Side-chain replacements in a nanobody designed against a MafI family immunity protein

The target was a MafI family immunity protein, with the sequence: MERYVYLRSLITALLEDSPLTREEVIEDVRHLMSVGEEELAFYTMCSWLYEDALSITSSYYKRLVFAADELGTPESIRKLDELIEG

The starting nanobody, numbered sequentially rather than by an antibody scheme, was: DVQLVESGGGLVQAGGSLRLSCAASGFNDSKDIMYWGRQAPGKGREWVSFIVIEVDIIAYASSVKGRFTISRDNAKNTLYLQMNNLKPEDTALYYCAKVKSQRNGGGRDSWGQGTQVTVSS

Predicted structure:
Amino acid sequence: MERYVYLRSLITALLEDSPLTREEVIEDVRHLMSVGEEELAFYTMCSWLYEDALSITSSYYKRLVFAADELGTPESIRKLDELIEG
Amino acid sequence: DVQLVESGGGLVQAGGSLRLSCAASGFNDSKDIMYWGRQAPGKGREWVSFIVIEVDIIAYASSVKGRFTISRDNAKNTLYLQMNNLKPEDTALYYCAKVKSQRNGGGRDSWGQGTQVTVSS
Repeated sequence: MERYVYLRSLITALLEDSPLTREEVIEDVRHLMSVGEEELAFYTMCSWLYEDALSITSSYYKRLVFAADELGTPESIRKLDELIEG
Repeated sequence: DVQLVESGGGLVQAGGSLRLSCAASGFNDSKDIMYWGRQAPGKGREWVSFIVIEVDIIAYASSVKGRFTISRDNAKNTLYLQMNNLKPEDTALYYCAKVKSQRNGGGRDSWGQGTQVTVSS
């Protein structure tokens, strides 16, 4: 499986399971993936989770950590542990 | 290394269901990525669904989303693909594959030999 297909599919799965509700943000993330900017797409998605202070589960956070590792962008998930509900 | 044996293929009418199994033998690292792919005659290979075992991330190709479900049974070391509402265009050789995490150049894919799924109209 090609790495870019894998990364795009990984981010798409996380986006679809995310608490994001702003359609323009969701479309921006999808657009960035469509033009090969997977790292920026993931960073953008994580940035809006934080900006909107959206609650996430511990398991979803662990999935974000895994994706950040696969992309090599650990700063993308910085402070997102603050969003864990509970 | 790891051995992958697919089963559960067969002939089914459109609208029907099948469940494919992939029995894995050998060491199964929790960091492994497992996926189902398929290849129809005269077409290239396409990925169908994958699961990242460590954190249960599941993804589907758009052509099968909502109709197919990937799952696993850790006790049996078996990966499943539940295929519902089958269509003639789903006709293909279905194979499972296993790859290590792709961090830092990742690992290599291991493939099974495949199981044939034929969907008649």

All structures and binding outcomes described here were computed predictions, and none was measured.

The first variant, V55→Q in the nanobody's CDR2, gave a large predicted loss. The valine had rested against target R63 and F66 while its backbone formed a hydrogen bond with R63. With glutamine, the complex could no longer be modelled with confidence. A longer, polar side chain was probably a poor substitute for a compact hydrophobic one beside the phenyl ring. The starting sequence remained the working design.

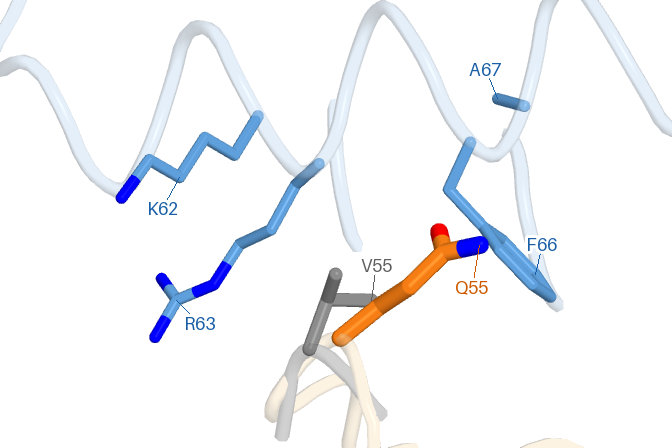
V55→Q is shown laid onto the earlier design's pose, with the old side chain gray, the new one orange, and target K62, R63, F66 and A67 blue. Only one of the repeated predictions is pictured each time, with dashes for its possible hydrogen bonds; the text goes by what most predictions agree on, which may be fewer bonds.

With V99→L in CDR3, the modelled interface improved. Valine had made no consistent contact with the target, whereas leucine reached target M1 and Y6. Its extra carbon seems to have extended the hydrophobic packing enough to outweigh a few lost contacts, those of binder Q102 with target R3 and Y6 and the packing of binder R103 against target D69. L99 was carried forward.

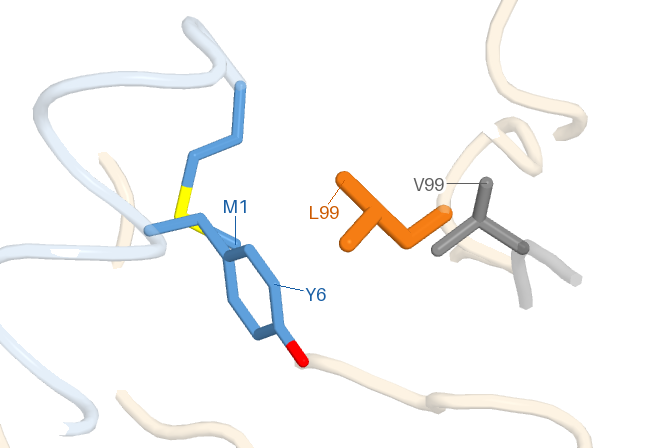
V99→L is shown with target M1 and Y6.

The modelled interface deteriorated sharply with I33→F in CDR1. Isoleucine had lain against target Y6, and the phenylalanine variant had no reliable placement on the target. The rigid ring may have been too bulky for the space beside the tyrosine. I33 was kept.

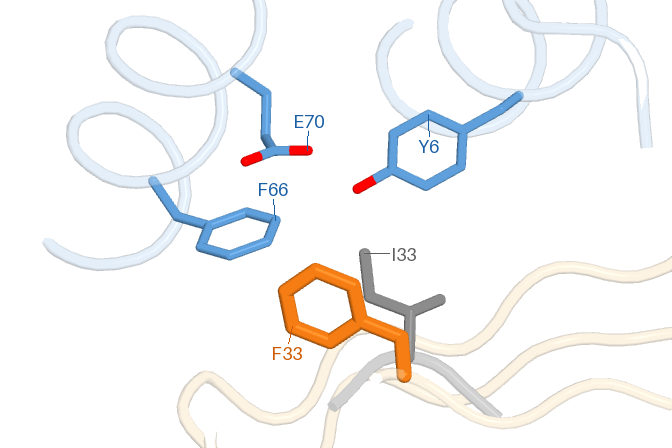
I33→F is shown with target Y6, F66 and E70.

F50→W in CDR2 left the prediction essentially unchanged. Phenylalanine had contacted target Y6, S9 and L10; tryptophan kept these, reached M1 and formed a hydrogen bond with S9. Elsewhere, binder Q102 gained contact with target Y6, but binder Y35 lost a hydrogen bond to the backbone of target M1. These changes may have offset one another, and the replacement was not adopted.

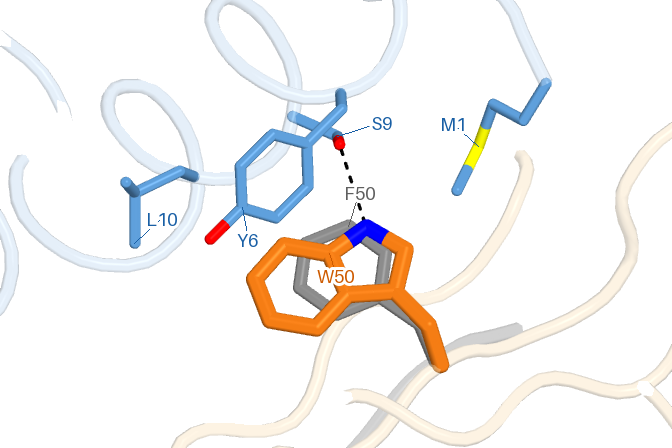
F50→W is shown with target M1, Y6, S9 and L10.

D56→I, also in CDR2, brought a predicted loss and was set aside. Both side chains only grazed target R63, so the contacts did not explain the result. One possibility is that a position with so little to pack against better suited a charged group than a hydrophobic one.

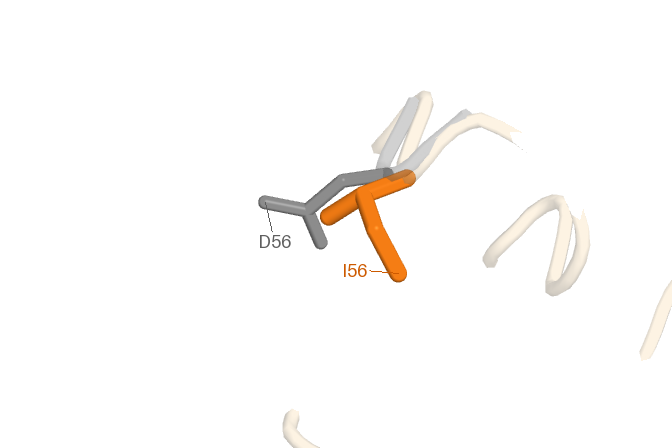
D56→I is shown with no target residue close enough to be drawn.

A large predicted loss followed Y35→P in CDR1. The tyrosine had both packed against target M1 and hydrogen-bonded to its backbone, and with proline no dependable complex emerged. Proline lacks the ring and the hydroxyl, and it might also have distorted the nanobody's own backbone. The working design retained Y35.

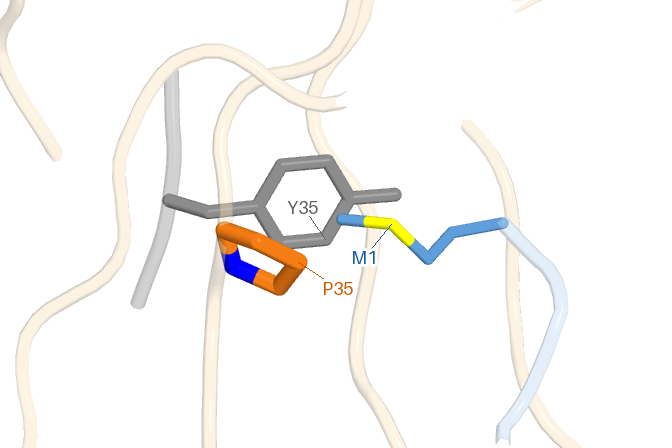
Y35→P is shown with target M1.

Reversing a charge in CDR3 with D109→K made the modelled interface deteriorate badly. Aspartate had accepted a hydrogen bond from the backbone of target M1, a residue that lysine hardly reached. Binder Y35 also lost its hold on M1, and binder F50 parted from target L10, although binder R103 regained packing against target D69. An acceptor appeared to matter here, and a positive charge may have been unwelcome so near the target's amino terminus. D109 stayed.

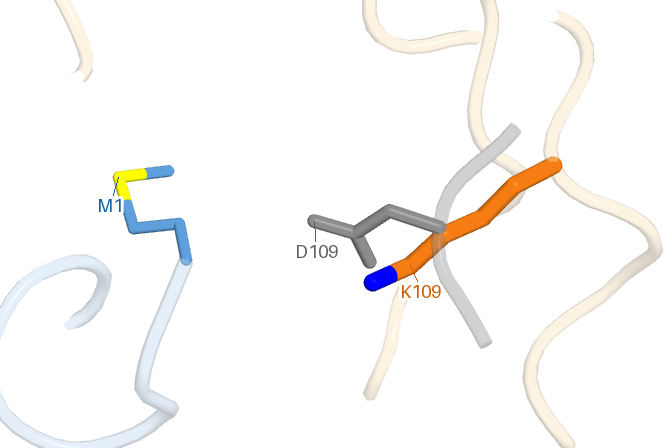
D109→K is shown with target M1.

V52→I in CDR2 produced neither a clear predicted gain nor a loss. Either residue sat against target F66, and the only other difference was a contact between binder Q102 and target Y6. The site apparently tolerated one more carbon on a branched side chain without profiting from it, and valine was kept.

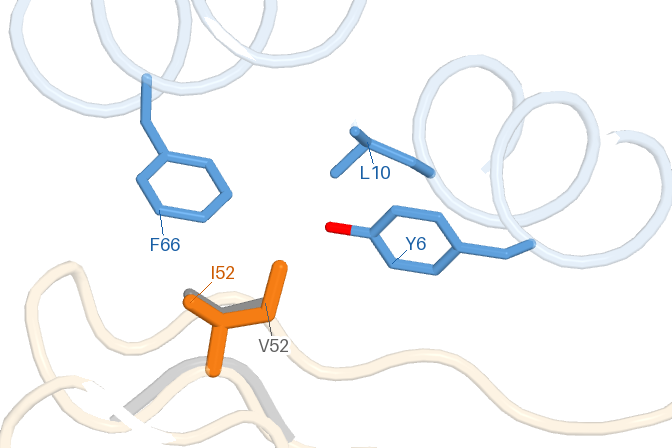
V52→I is shown with target Y6, L10 and F66.

With E54→Q in the same loop, the modelled interface held steady. Glutamate and glutamine each merely brushed target F66, which suggested that the charge at this peripheral position contributed little. The working design did not change.

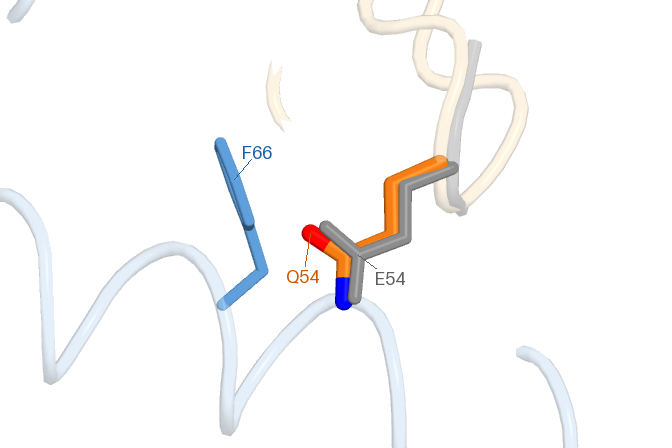
E54→Q is shown with target F66.

F50→I gave a predicted gain. Where the ring had contacted target Y6, S9 and L10, isoleucine settled against M1 and Y6, and binder Q102 also picked up contact with that tyrosine. Tryptophan had made these same new contacts without benefit, so they were unlikely to be the whole explanation. More plausibly, a smaller aliphatic side chain fitted this part of the interface better than either aromatic one. I50 joined L99 in the working design.

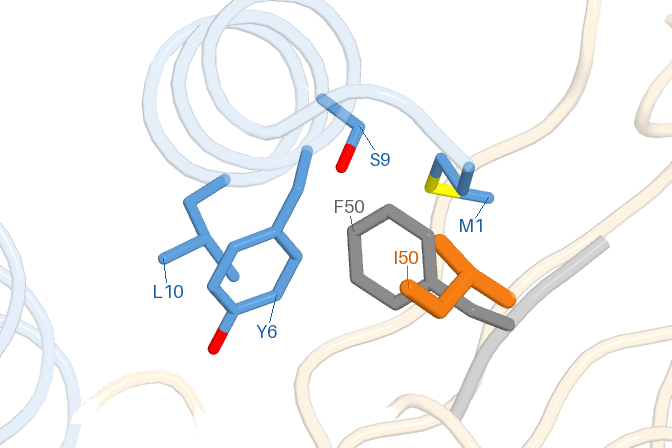
F50→I is shown with target M1, Y6, S9 and L10.

Shortening a CDR2 side chain with I57→V caused a large predicted loss. Isoleucine had spanned target L10 and R63, whereas valine reached only R63, and binder Q102 shifted its packing from target Y6 to R3. The missing carbon had probably let this residue bridge two helical stretches far apart in the target's sequence, which would explain so heavy a cost for so conservative a replacement. I57 was retained.

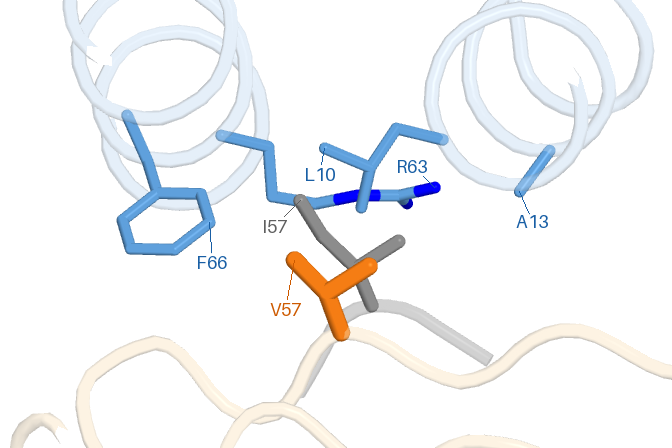
I57→V is shown with target L10, A13, R63 and F66.

With I33→R, the modelled interface deteriorated greatly, and the variant was dropped. The contacts did not account for this, since arginine preserved the packing against target Y6 and added both a hydrogen bond to it and a salt bridge to target E70. Taken with the phenylalanine result, it suggested limited room at this position. Stripping water from a charged group may also have cost more than the new bonds returned.

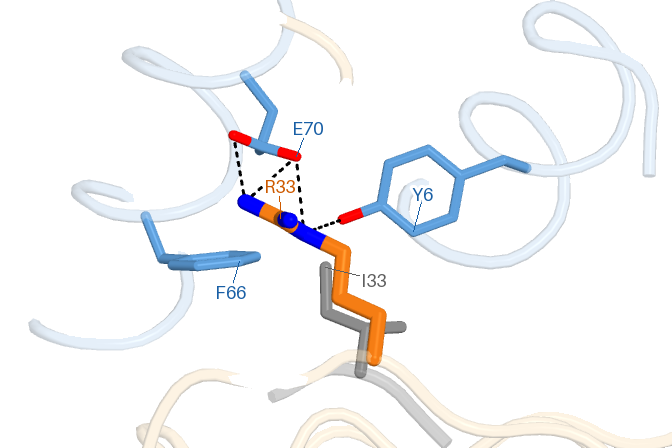
I33→R is shown with target Y6, F66 and E70.

Q102→R in CDR3 made no appreciable difference to the prediction. Glutamine had hydrogen-bonded to target R3 and leaned on Y6, while arginine found no lasting partner, and the salt bridge from binder R103 to target D69 disappeared too. That these contacts could go at so little cost implied that this stretch of the loop played a secondary part. Q102 remained in place.

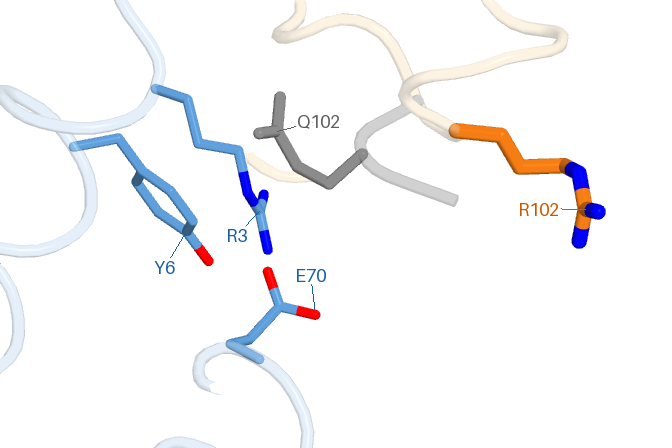
Q102→R is shown with target R3, Y6 and E70.

The modelled interface improved with I50→L, and leucine entered the working design. The two isomers touched the same target residues, M1 and Y6, so no new partner explained the gain. Moving the branch one carbon farther from the backbone may have allowed a closer or less strained fit against the same surface.

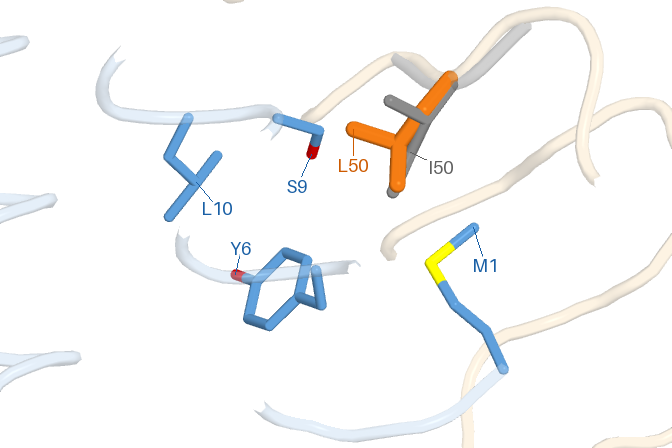
I50→L is shown with target M1, Y6, S9 and L10.

V52→M resulted in a large predicted loss and was not kept. Valine had nestled against target F66, but the methionine variant could not be placed on the target with any certainty. Since isoleucine had been tolerated, the likely difficulty was methionine's greater length or its lack of a branch near the backbone.

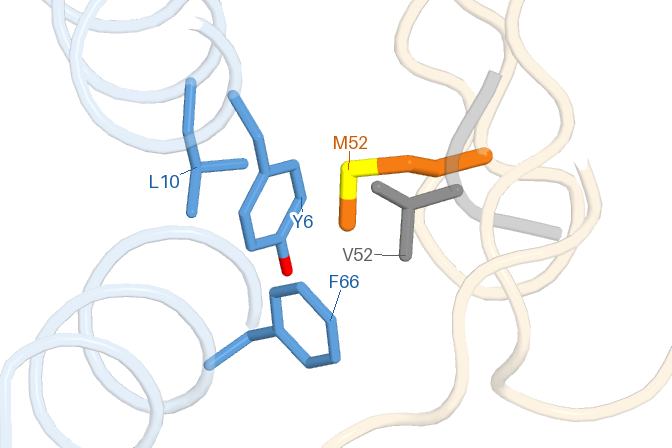
V52→M is shown with target Y6, L10 and F66.

At the same position, V52→D made the modelled interface deteriorate severely, again leaving no trustworthy bound arrangement. Aspartate is close to valine in size, but it would have put a carboxylate against the hydrophobic ring of target F66. The position thus seemed to need both a compact shape and nonpolar chemistry, and V52 stayed.

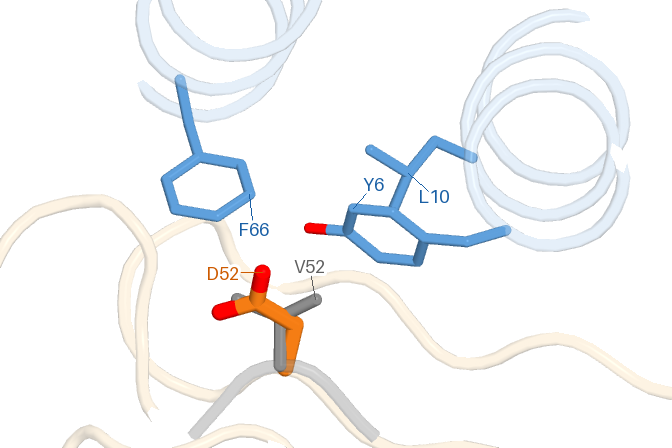
V52→D is shown laid onto the earlier design's pose, with target Y6, L10 and F66.

The predicted loss from D109→N was large. Aspartate had held the backbone of target M1 through a hydrogen bond, and with asparagine the nanobody's position on the target became uncertain. Asparagine has nearly the same shape and can still accept a hydrogen bond, so this result and the lysine one together pointed to the negative charge itself, perhaps acting on the target's amino terminus. The working design kept its aspartate.

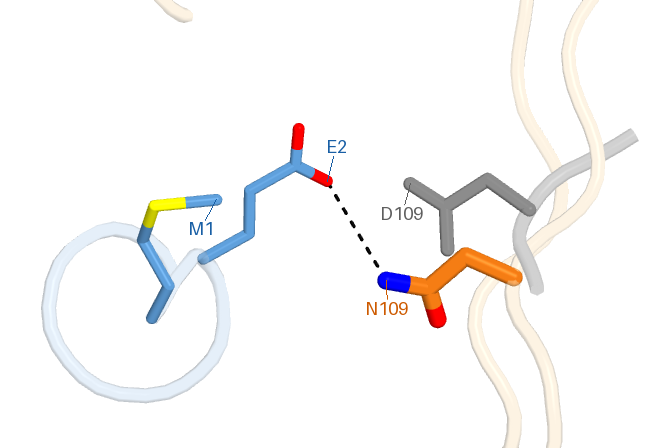
D109→N is shown with target M1 and E2.

L99→M led to a predicted loss. Methionine still contacted target M1 and Y6, but binder L50 and Q102 both lost their packing against Y6. Q102 also traded its hydrogen bond to target R3 for packing there and a backbone hydrogen bond to target E70, while binder R103 gained packing against target D69. Leucine, which was retained, seemed to combine the reach that valine lacked with a branched shape that organized the packing around Y6 better than flexible methionine did.

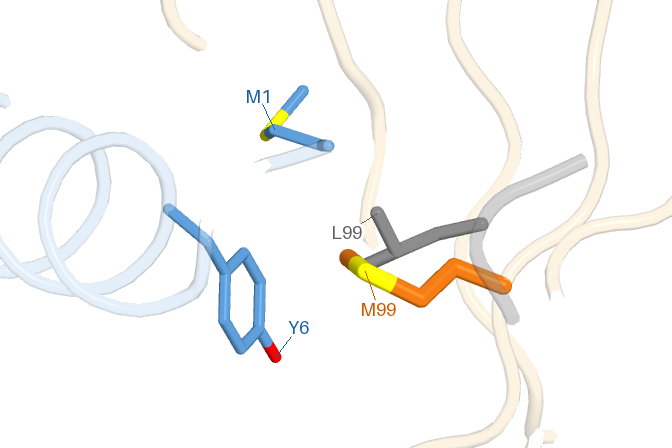
L99→M is shown with target M1 and Y6.

With Y35→V, the modelled interface deteriorated steeply. In the working design the tyrosine lay against target M1, and the valine variant yielded no convincing complex. Valine does not constrain the backbone as proline does, so the simplest reading of both results was that the large aromatic side chain itself was needed. Y35 was kept.

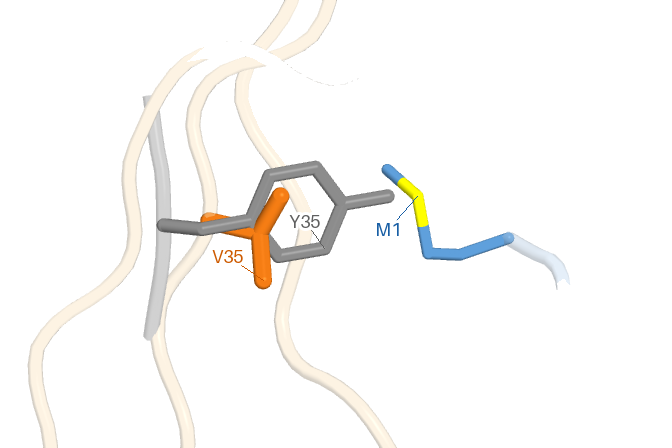
Y35→V is shown with target M1.

The best design overall carried F50→L/V99→L, with position 50 reached by way of isoleucine. It showed a large predicted gain over the start, and its interface was modelled with confidence. Its sequence was: DVQLVESGGGLVQAGGSLRLSCAASGFNDSKDIMYWGRQAPGKGREWVSLIVIEVDIIAYASSVKGRFTISRDNAKNTLYLQMNNLKPEDTALYYCAKLKSQRNGGGRDSWGQGTQVTVSS

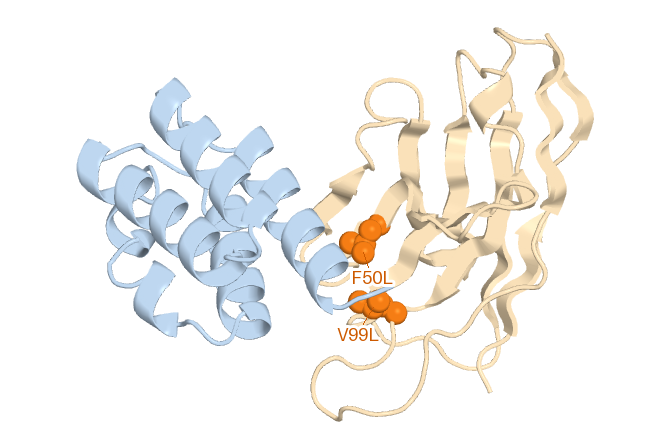
The whole final complex is shown with the target pale blue, the binder pale orange, and the side chains that differ from the start as orange spheres.

The predictions favored a binder that surrounded target M1 and Y6 with closely fitted hydrophobic side chains. Leucine did best among the residues tried at binder positions 50 and 99, alongside isoleucine at 33 and tyrosine at 35, with a negatively charged aspartate at 109 to engage the M1 backbone. Against the patch formed by target L10, R63 and F66, they favored branched aliphatic residues in CDR2: valine or isoleucine at 52, valine at 55, and the full length of isoleucine at 57. Binder W47 against target M1, V5 and S9, binder A59 against target S9, and the salt bridge from binder K65 to target E16 also belonged to the interface, although none was varied.

Binder positions 54 and 102 each tolerated the polar replacement tried there. The predictions disfavored bulk or charge at 33 and 52, small side chains at 35, a longer polar one at 55, a hydrophobic one at 56, shortening at 57, and removal of the negative charge at 109. On this surface, a side chain of the right size and branching generally fared better in the models than a larger one that offered additional contacts.